# Side-chain replacements in a minibinder against a spore coat protein U domain

The site on this spore coat protein U domain-containing protein from Nostocaceae posed a mixed chemical problem. Its strands and loops were rich in tyrosine, whose ring offers a nonpolar face while its hydroxyl favors a polar partner, and a 94-residue helical minibinder had to accommodate both. All structures and effects here were computed, with outcomes taken from a predicted interface score, and none was confirmed by experiment.

Target sequence: MLRRSLLACVAMLASTAGFAGAASADTADTATVTFSGSIPGVCRFDNATGSGSLASYSSDYYLLAYPGLGGTMPTLNVTCNAPGSVSIGATTPSASNPVATSVYAGFNNGSYIDSNPVYVEAGSTVPVSVGMYATNQDGGTLPSGNYEYTVTLTAAGN

Starting binder: SEEEKWEKKFEELAEILKKVLKMIDTMDEEAKEELVEIAKAIIPLLHKRKYLRKSEAYQELKHAIQIVLFAIGEETENEDIKEKVKEYLKELNQ

Structure prediction before any mutation:
């Protein structure tokens, strides 16, 4: 039904050439030009940096920024124009830290921290909050002094 | 090998603890105390196998113990359980 109507429409378009033109239906020449371009998939942080603070926990056995226990966890917003993710990279201790420490850094999920990637939907903005905890690598308490760590985050689009 | 057997055990324990972590907010205080004692009972296994401490499985189990104890210490209203949590966290890091 609908295809018979389309054939009639095609025939009427051809009739702009009339019967006199039908003897040479392909007298016109055509060329096709193609334009192409792309918009890359990207994720971006709203700020290049964030900062938090560490608090002592369990009689100086821990320094942490952790849900419900102490410290402050920085939050950055991530916006992706395509499906993407945010991941935790390496944690770098300051060379001025009093001792070598074992460190775990992760994304705050409201209850605990987890180093698994955070997935971001296309067109979405997602807050990521980062926590950590550190212990003396050799065991025992953390000695007095100043401690600093840098946690690198990576946002990548697909 | 014996090392692979222990690493597999560490993985299994870590997985169990992470599943239980999601249930802590629904536990009564007796269940929280039982979980604290379970986490405590795992600590000697790690200490006896410190030669595996660089393995991913060892560190994942240690992490799982810590986040379970952190969660109970925050959630519990019982000060004795809060003190046990801190004591066991100290033991883990000696």

Each variant was built from and compared with the current lead, initially the starting binder. Replacements always refer to binder residues.

## 1. L21->E and N93->D

The variant carrying L21->E and N93->D ranked far worse than the starting binder. In helix 1, L21 had rested against target Y112. In helix 4, N93 had hydrogen-bonded to target Y62, touched T135 and paired backbones with G140. No reliable complex was predicted for the variant. Placing negative charge at either site could have been costly, but the effects were not separated.

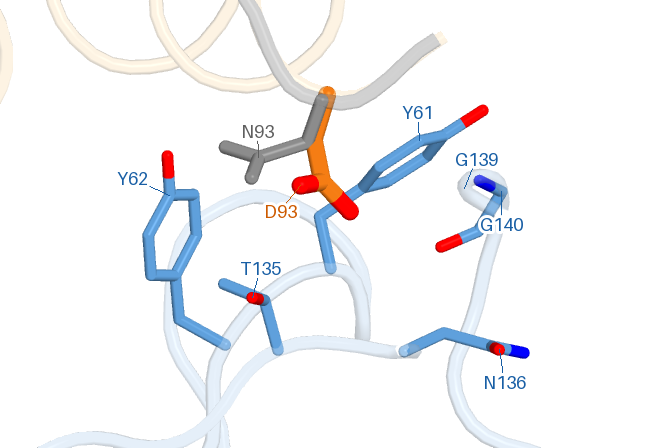
N93->D is shown near target Y62, T135 and G140, with the old side chain gray, the new one orange and target residues blue. Dashes in these pictures mark polar contacts in a single prediction; some don't hold up in repeat predictions, and the text doesn't count them.

## 2. Q66->N and K90->F

Together, Q66->N and K90->F scored below the current lead. The shorter amide at position 66, in helix 3, kept its hydrogen bonds and packing with target Y62 and Y133. F90, in helix 4, still lay against target Y61 but lacked the lysine's hydrogen bond to S59, and binder K86 lost a backbone hydrogen bond to target S58. These polar losses may have contributed, although they did not establish a cause.

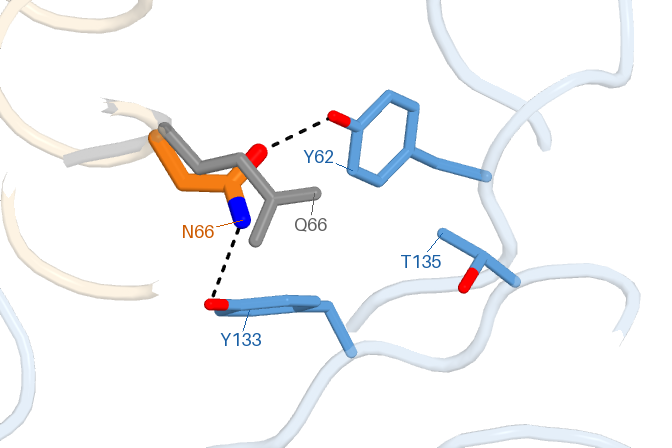
Q66->N is shown beside target Y62, Y133 and T135.

## 3. Q66->E and F70->N

The combination of Q66->E and F70->N was far inferior by the score, and its placement on the target was uncertain. F70, in helix 3, had nestled among target Y57, Y62, Y66, L69 and Y133. A small polar amide would probably fill this largely aromatic patch poorly, while glutamate at position 66 added a charge beside it. Either could have disrupted the interface.

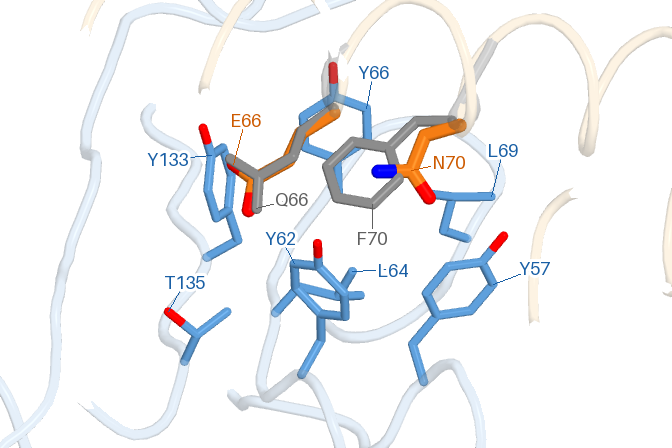
F70->N and Q66->E are overlaid on the earlier pose among target Y57, Y62, Y66, L69 and Y133.

## 4. L21->E and H63->V

With L21->E and H63->V, the binder ranked much worse and again yielded no dependable binding geometry. H63, in helix 3, had offered both ring contact and hydrogen bonds to target Y104 and Y133, a pairing that valine cannot supply. L21->E had now appeared in two large declines, making charge beside target Y112 suspect, though it was never tested alone.

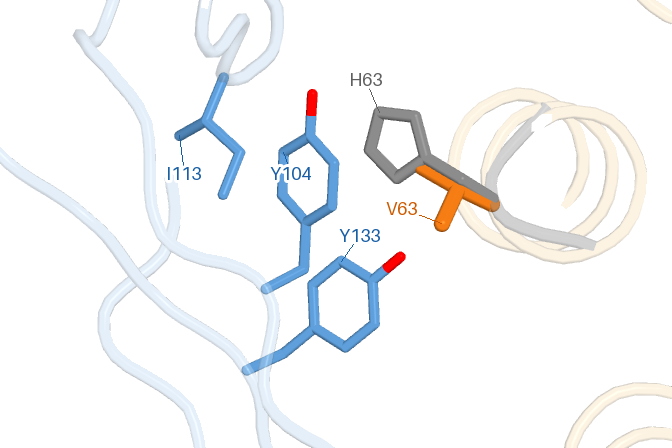
H63->V is overlaid on the earlier pose near target Y104, I113 and Y133.

## 5. I67->A and E74->D

Introducing I67->A and E74->D into helix 3 put the score far below that of the current lead. I67 had only grazed target Y66 and Y112, while E74 had leaned on the loop residues G68 and L69. Both replacements shortened the side chain, and no trustworthy complex emerged. The modest original contacts did not explain so large an effect.

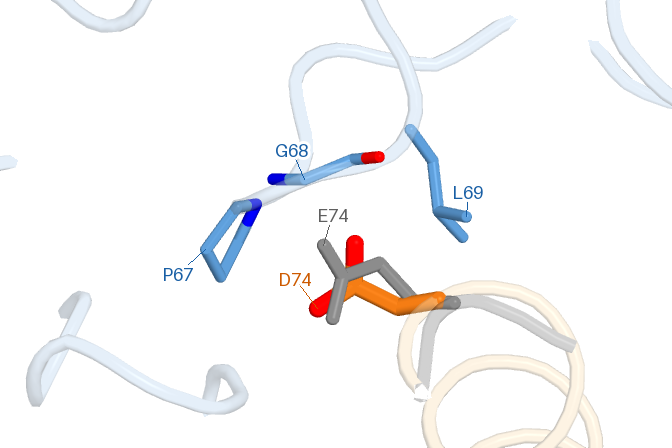
E74->D is shown beside target P67, G68 and L69.

## 6. L89->I and K90->W

The helix 4 replacements L89->I and K90->W left the ranking essentially unchanged. I89 kept the leucine's contact with target Y62 but not Y57, and W90 stayed against Y61 without bonding to S59. Binder H63 and K86 lost hydrogen bonds to target Y104 and S58, while helix 3 gained contacts with target S111 and Y112, perhaps in compensation. The starting binder remained the current lead.

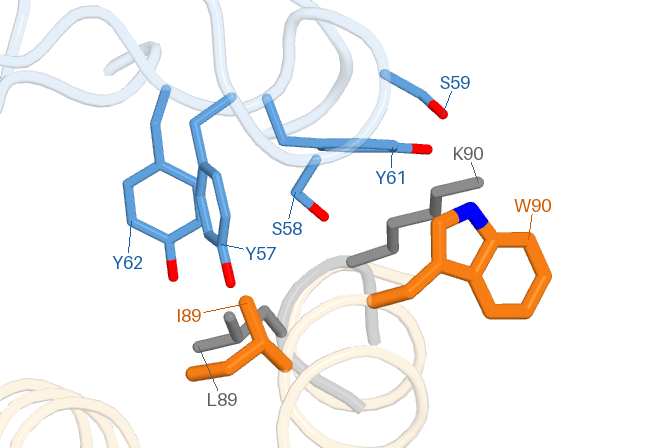
L89->I and K90->W are shown with target Y57, S58, S59, Y61 and Y62.

## 7. Q66->T and E75->Q

A variant with Q66->T and E75->Q was superior by the score and became the current lead. T66 gave up the glutamine's hydrogen bonds to target Y62 and Y133 but remained against both residues. Binder F70 additionally reached target L64, and binder L89 gained a backbone hydrogen bond to target Y62. The compact threonine may have allowed a closer fit. Position 75, also in helix 3, had no persistent target contact before or after, but removing its charge could also have mattered.

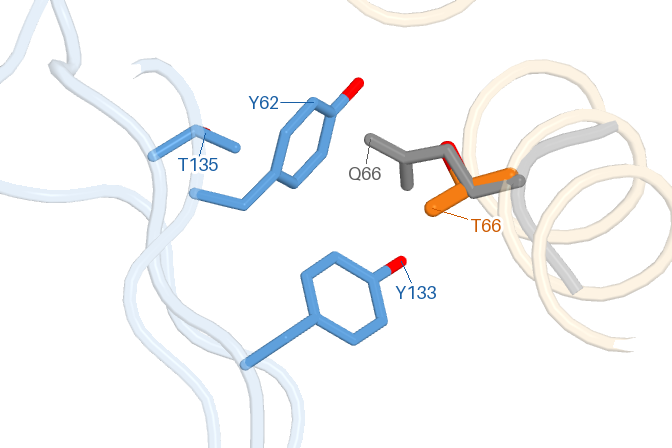
Q66->T is shown with target Y62, Y133 and T135.

## 8. G73->A and L89->A

The pair G73->A and L89->A ranked better, and both were carried forward. In helix 3, A73 brushed target Y57 and L69, where glycine had made no lasting contact. A89 relinquished target Y57 but kept its packing and backbone hydrogen bond with Y62. Nearby, binder K90 gained a backbone hydrogen bond to target S58, while binder E74 shifted from target G68 and L69 to P67. Alanine may have stiffened helix 3, or reduced bulk may have let helix 4 settle.

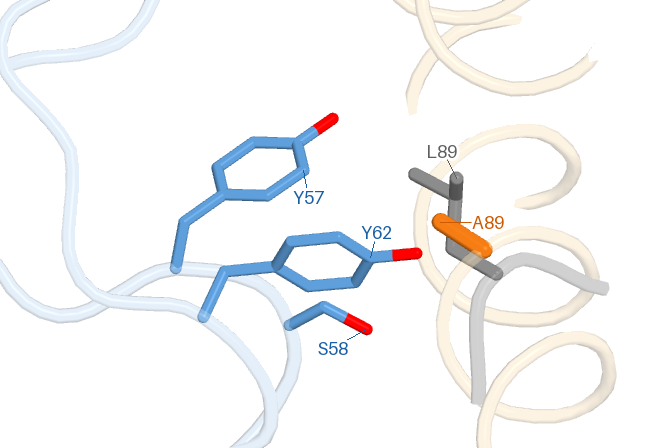
L89->A is shown beside target Y57, S58 and Y62.

## 9. K90->F and N93->Q

Combining K90->F with N93->Q gave a variant predicted to bind much more weakly. F90 preserved the lysine's contacts with target S58 and Y61. The longer Q93 still hydrogen-bonded to target Y62 and touched T135, and it added packing with Y61 and Y62, but its backbone pairing with G140 disappeared. That loss may have loosened the end of helix 4. K90->F had also been present in variant 2, so it remained a possible contributor.

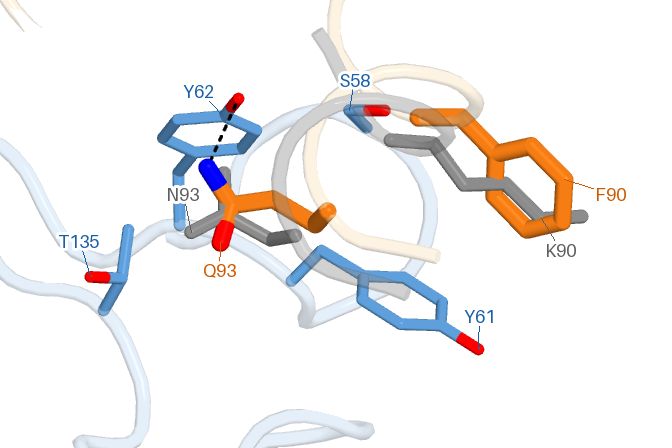
N93->Q and K90->F are shown with target S58, Y61, Y62 and T135.

## 10. I67->R and E74->M

With I67->R and E74->M, the binder scored above the current lead and replaced it. I67 had made only glancing contact with target Y66 and Y133. R67 instead lay against and hydrogen-bonded to target Y104, bonded to the I113 backbone and formed a salt bridge with D114. Where E74 had touched target P67, the flexible, nonpolar M74 also covered Y66, S111 and Y112. Binder D25 and Q59 gained hydrogen bonds to target S111 and S102, respectively. Both new side chains appeared well matched to their surroundings, and neither could be credited alone.

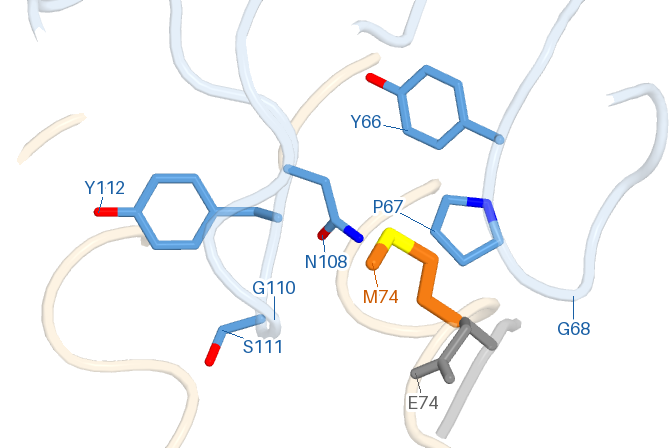
E74->M is shown among target Y66, P67, S111 and Y112.

## 11. K90->R and L92->Y

The score barely moved with K90->R and L92->Y, and neither was retained. R90 hydrogen-bonded to target S59 as well as S58 and kept the lysine's contact with Y61. Further along helix 4, L92 had skimmed target Y62, whereas Y92 found no consistent partner. The extra hydrogen bonding brought no net advantage.

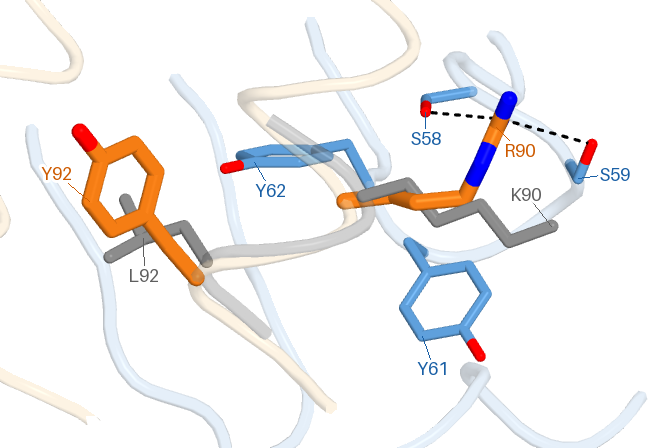
K90->R and L92->Y are shown near target S58, S59, Y61 and Y62.

## 12. D25->G and K86->E

The variant with D25->G and K86->E ranked level with the current lead, which was kept. Glycine removed the hydrogen bond from helix 1 to target S111. In helix 4, E86 maintained the lysine's contacts with target Y57 and S58 and engaged S58 further. The tolerated charge reversal suggested that position 86 did not require a positive side chain.

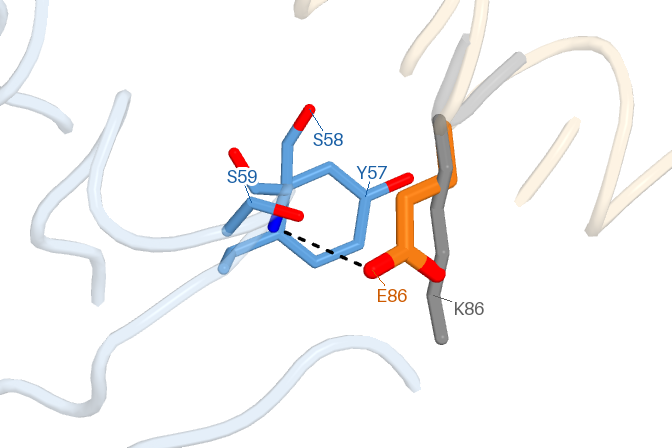
K86->E is shown beside target Y57, S58 and S59.

## 13. K22->W and K62->Q

Making K22->W and K62->Q had no appreciable effect on the score, so the current lead stood. Despite its large ring, W22 in helix 1 only grazed target Y112, as lysine had. Position 62, in helix 3, lost its faint contact with target T135. Both positions appeared peripheral to the interface.

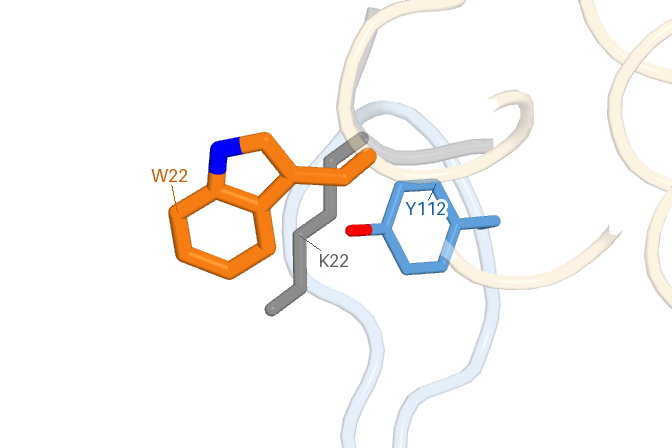
K22->W is shown near target Y112.

## 14. A71->S and M74->I

A71->S with M74->I scored about the same and was not adopted. In helix 3, S71 turned a marginal contact with target S111 and Y112 into a hydrogen bond to the S111 backbone, while binder D25 and Q75 lost their bonds to that residue. I74 kept target P67 and S111 but exchanged Y66 and Y112 for G68 and L69. This loop surface seemed to accept more than one nonpolar shape.

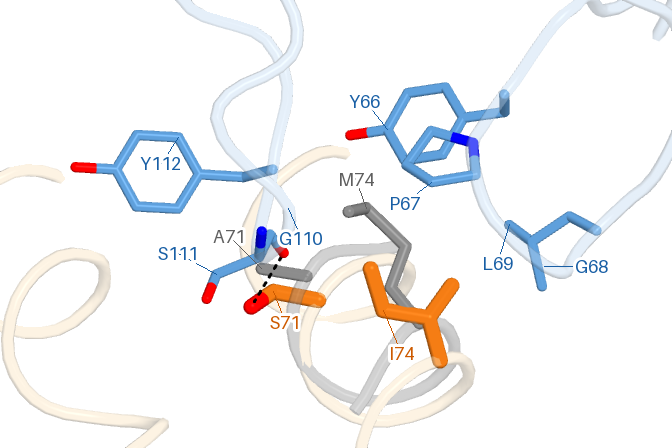
M74->I and A71->S are shown among target Y66, P67, G68, L69, S111 and Y112.

## 15. F70->L and K90->E

The replacements F70->L and K90->E were neutral by the score and were left out. L70 lost target Y62 but kept Y57, L64, Y66, L69 and Y133. Set against the asparagine in variant 3, this suggested that nonpolar bulk mattered more here than aromaticity. E90 remained against target Y61 without the backbone hydrogen bond to S58.

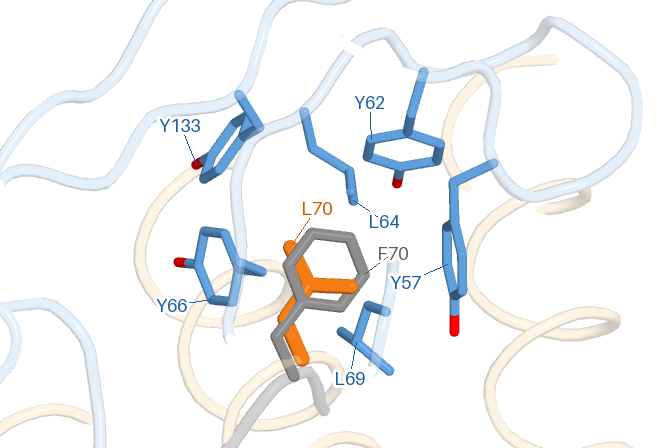
F70->L is shown among target Y57, Y62, L64, Y66, L69 and Y133.

## 16. A71->S and N93->Q

Pairing A71->S with N93->Q produced a comparable ranking and did not displace the current lead. S71 again bonded to the target S111 backbone. Q93 traded the hydrogen bond to target Y62 for one to the N136 backbone, and this time the pairing with G140 survived. Glutamine was thus tolerated in this background and was unlikely to explain variant 9 by itself.

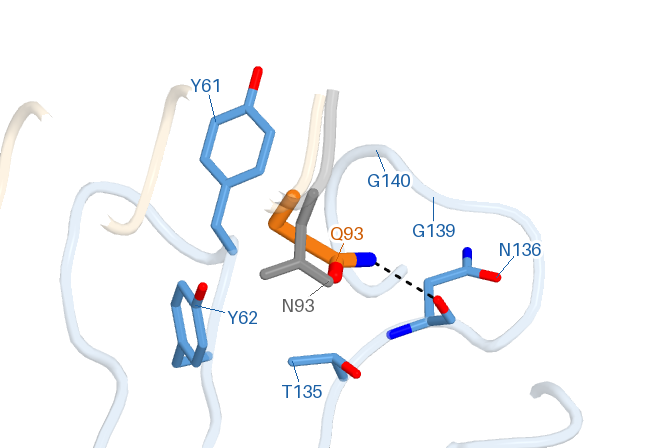
N93->Q is shown with target Y61, Y62, T135, N136 and G140.

## Final design and site preferences

The best design was variant 10, which carried Q66->T, I67->R, G73->A, E74->M, E75->Q and L89->A. It ranked far better than the starting binder, and its interface was predicted with confidence.

Final binder: SEEEKWEKKFEELAEILKKVLKMIDTMDEEAKEELVEIAKAIIPLLHKRKYLRKSEAYQELKHAITRVLFAIAMQTENEDIKEKVKEYAKELNQ

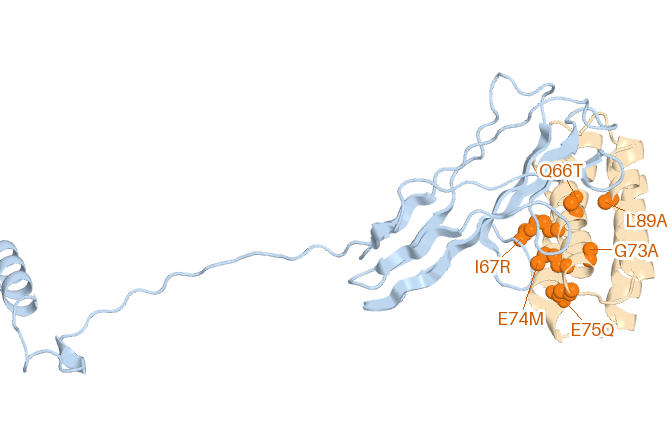
The whole final complex is shown with the target pale blue, the binder pale orange and side chains that differ from the start as orange spheres.

The predictions favored an interface centered on helix 3, with phenylalanine or leucine at binder position 70 in the target's tyrosine-rich patch and methionine or isoleucine at 74 against the loop around target P67. Small residues at binder positions 66, 73 and 89 accompanied gains, as did neutral glutamine at 75 and an arginine at 67 that reached target Y104 and D114. Binder L21 against target Y112, H63 against target Y133, and an amide at 93 with its backbone paired to target G140 appeared worth preserving.

The predictions disfavored variants with acidic residues at binder positions 21, 66 or 93, asparagine at 66 or 70, valine at 63, or the shortened pair A67 and D74. Position 90 accepted tryptophan, arginine and glutamate, yet both variants with phenylalanine there ranked worse. Because every replacement had a partner, these preferences remained inferences from paired changes.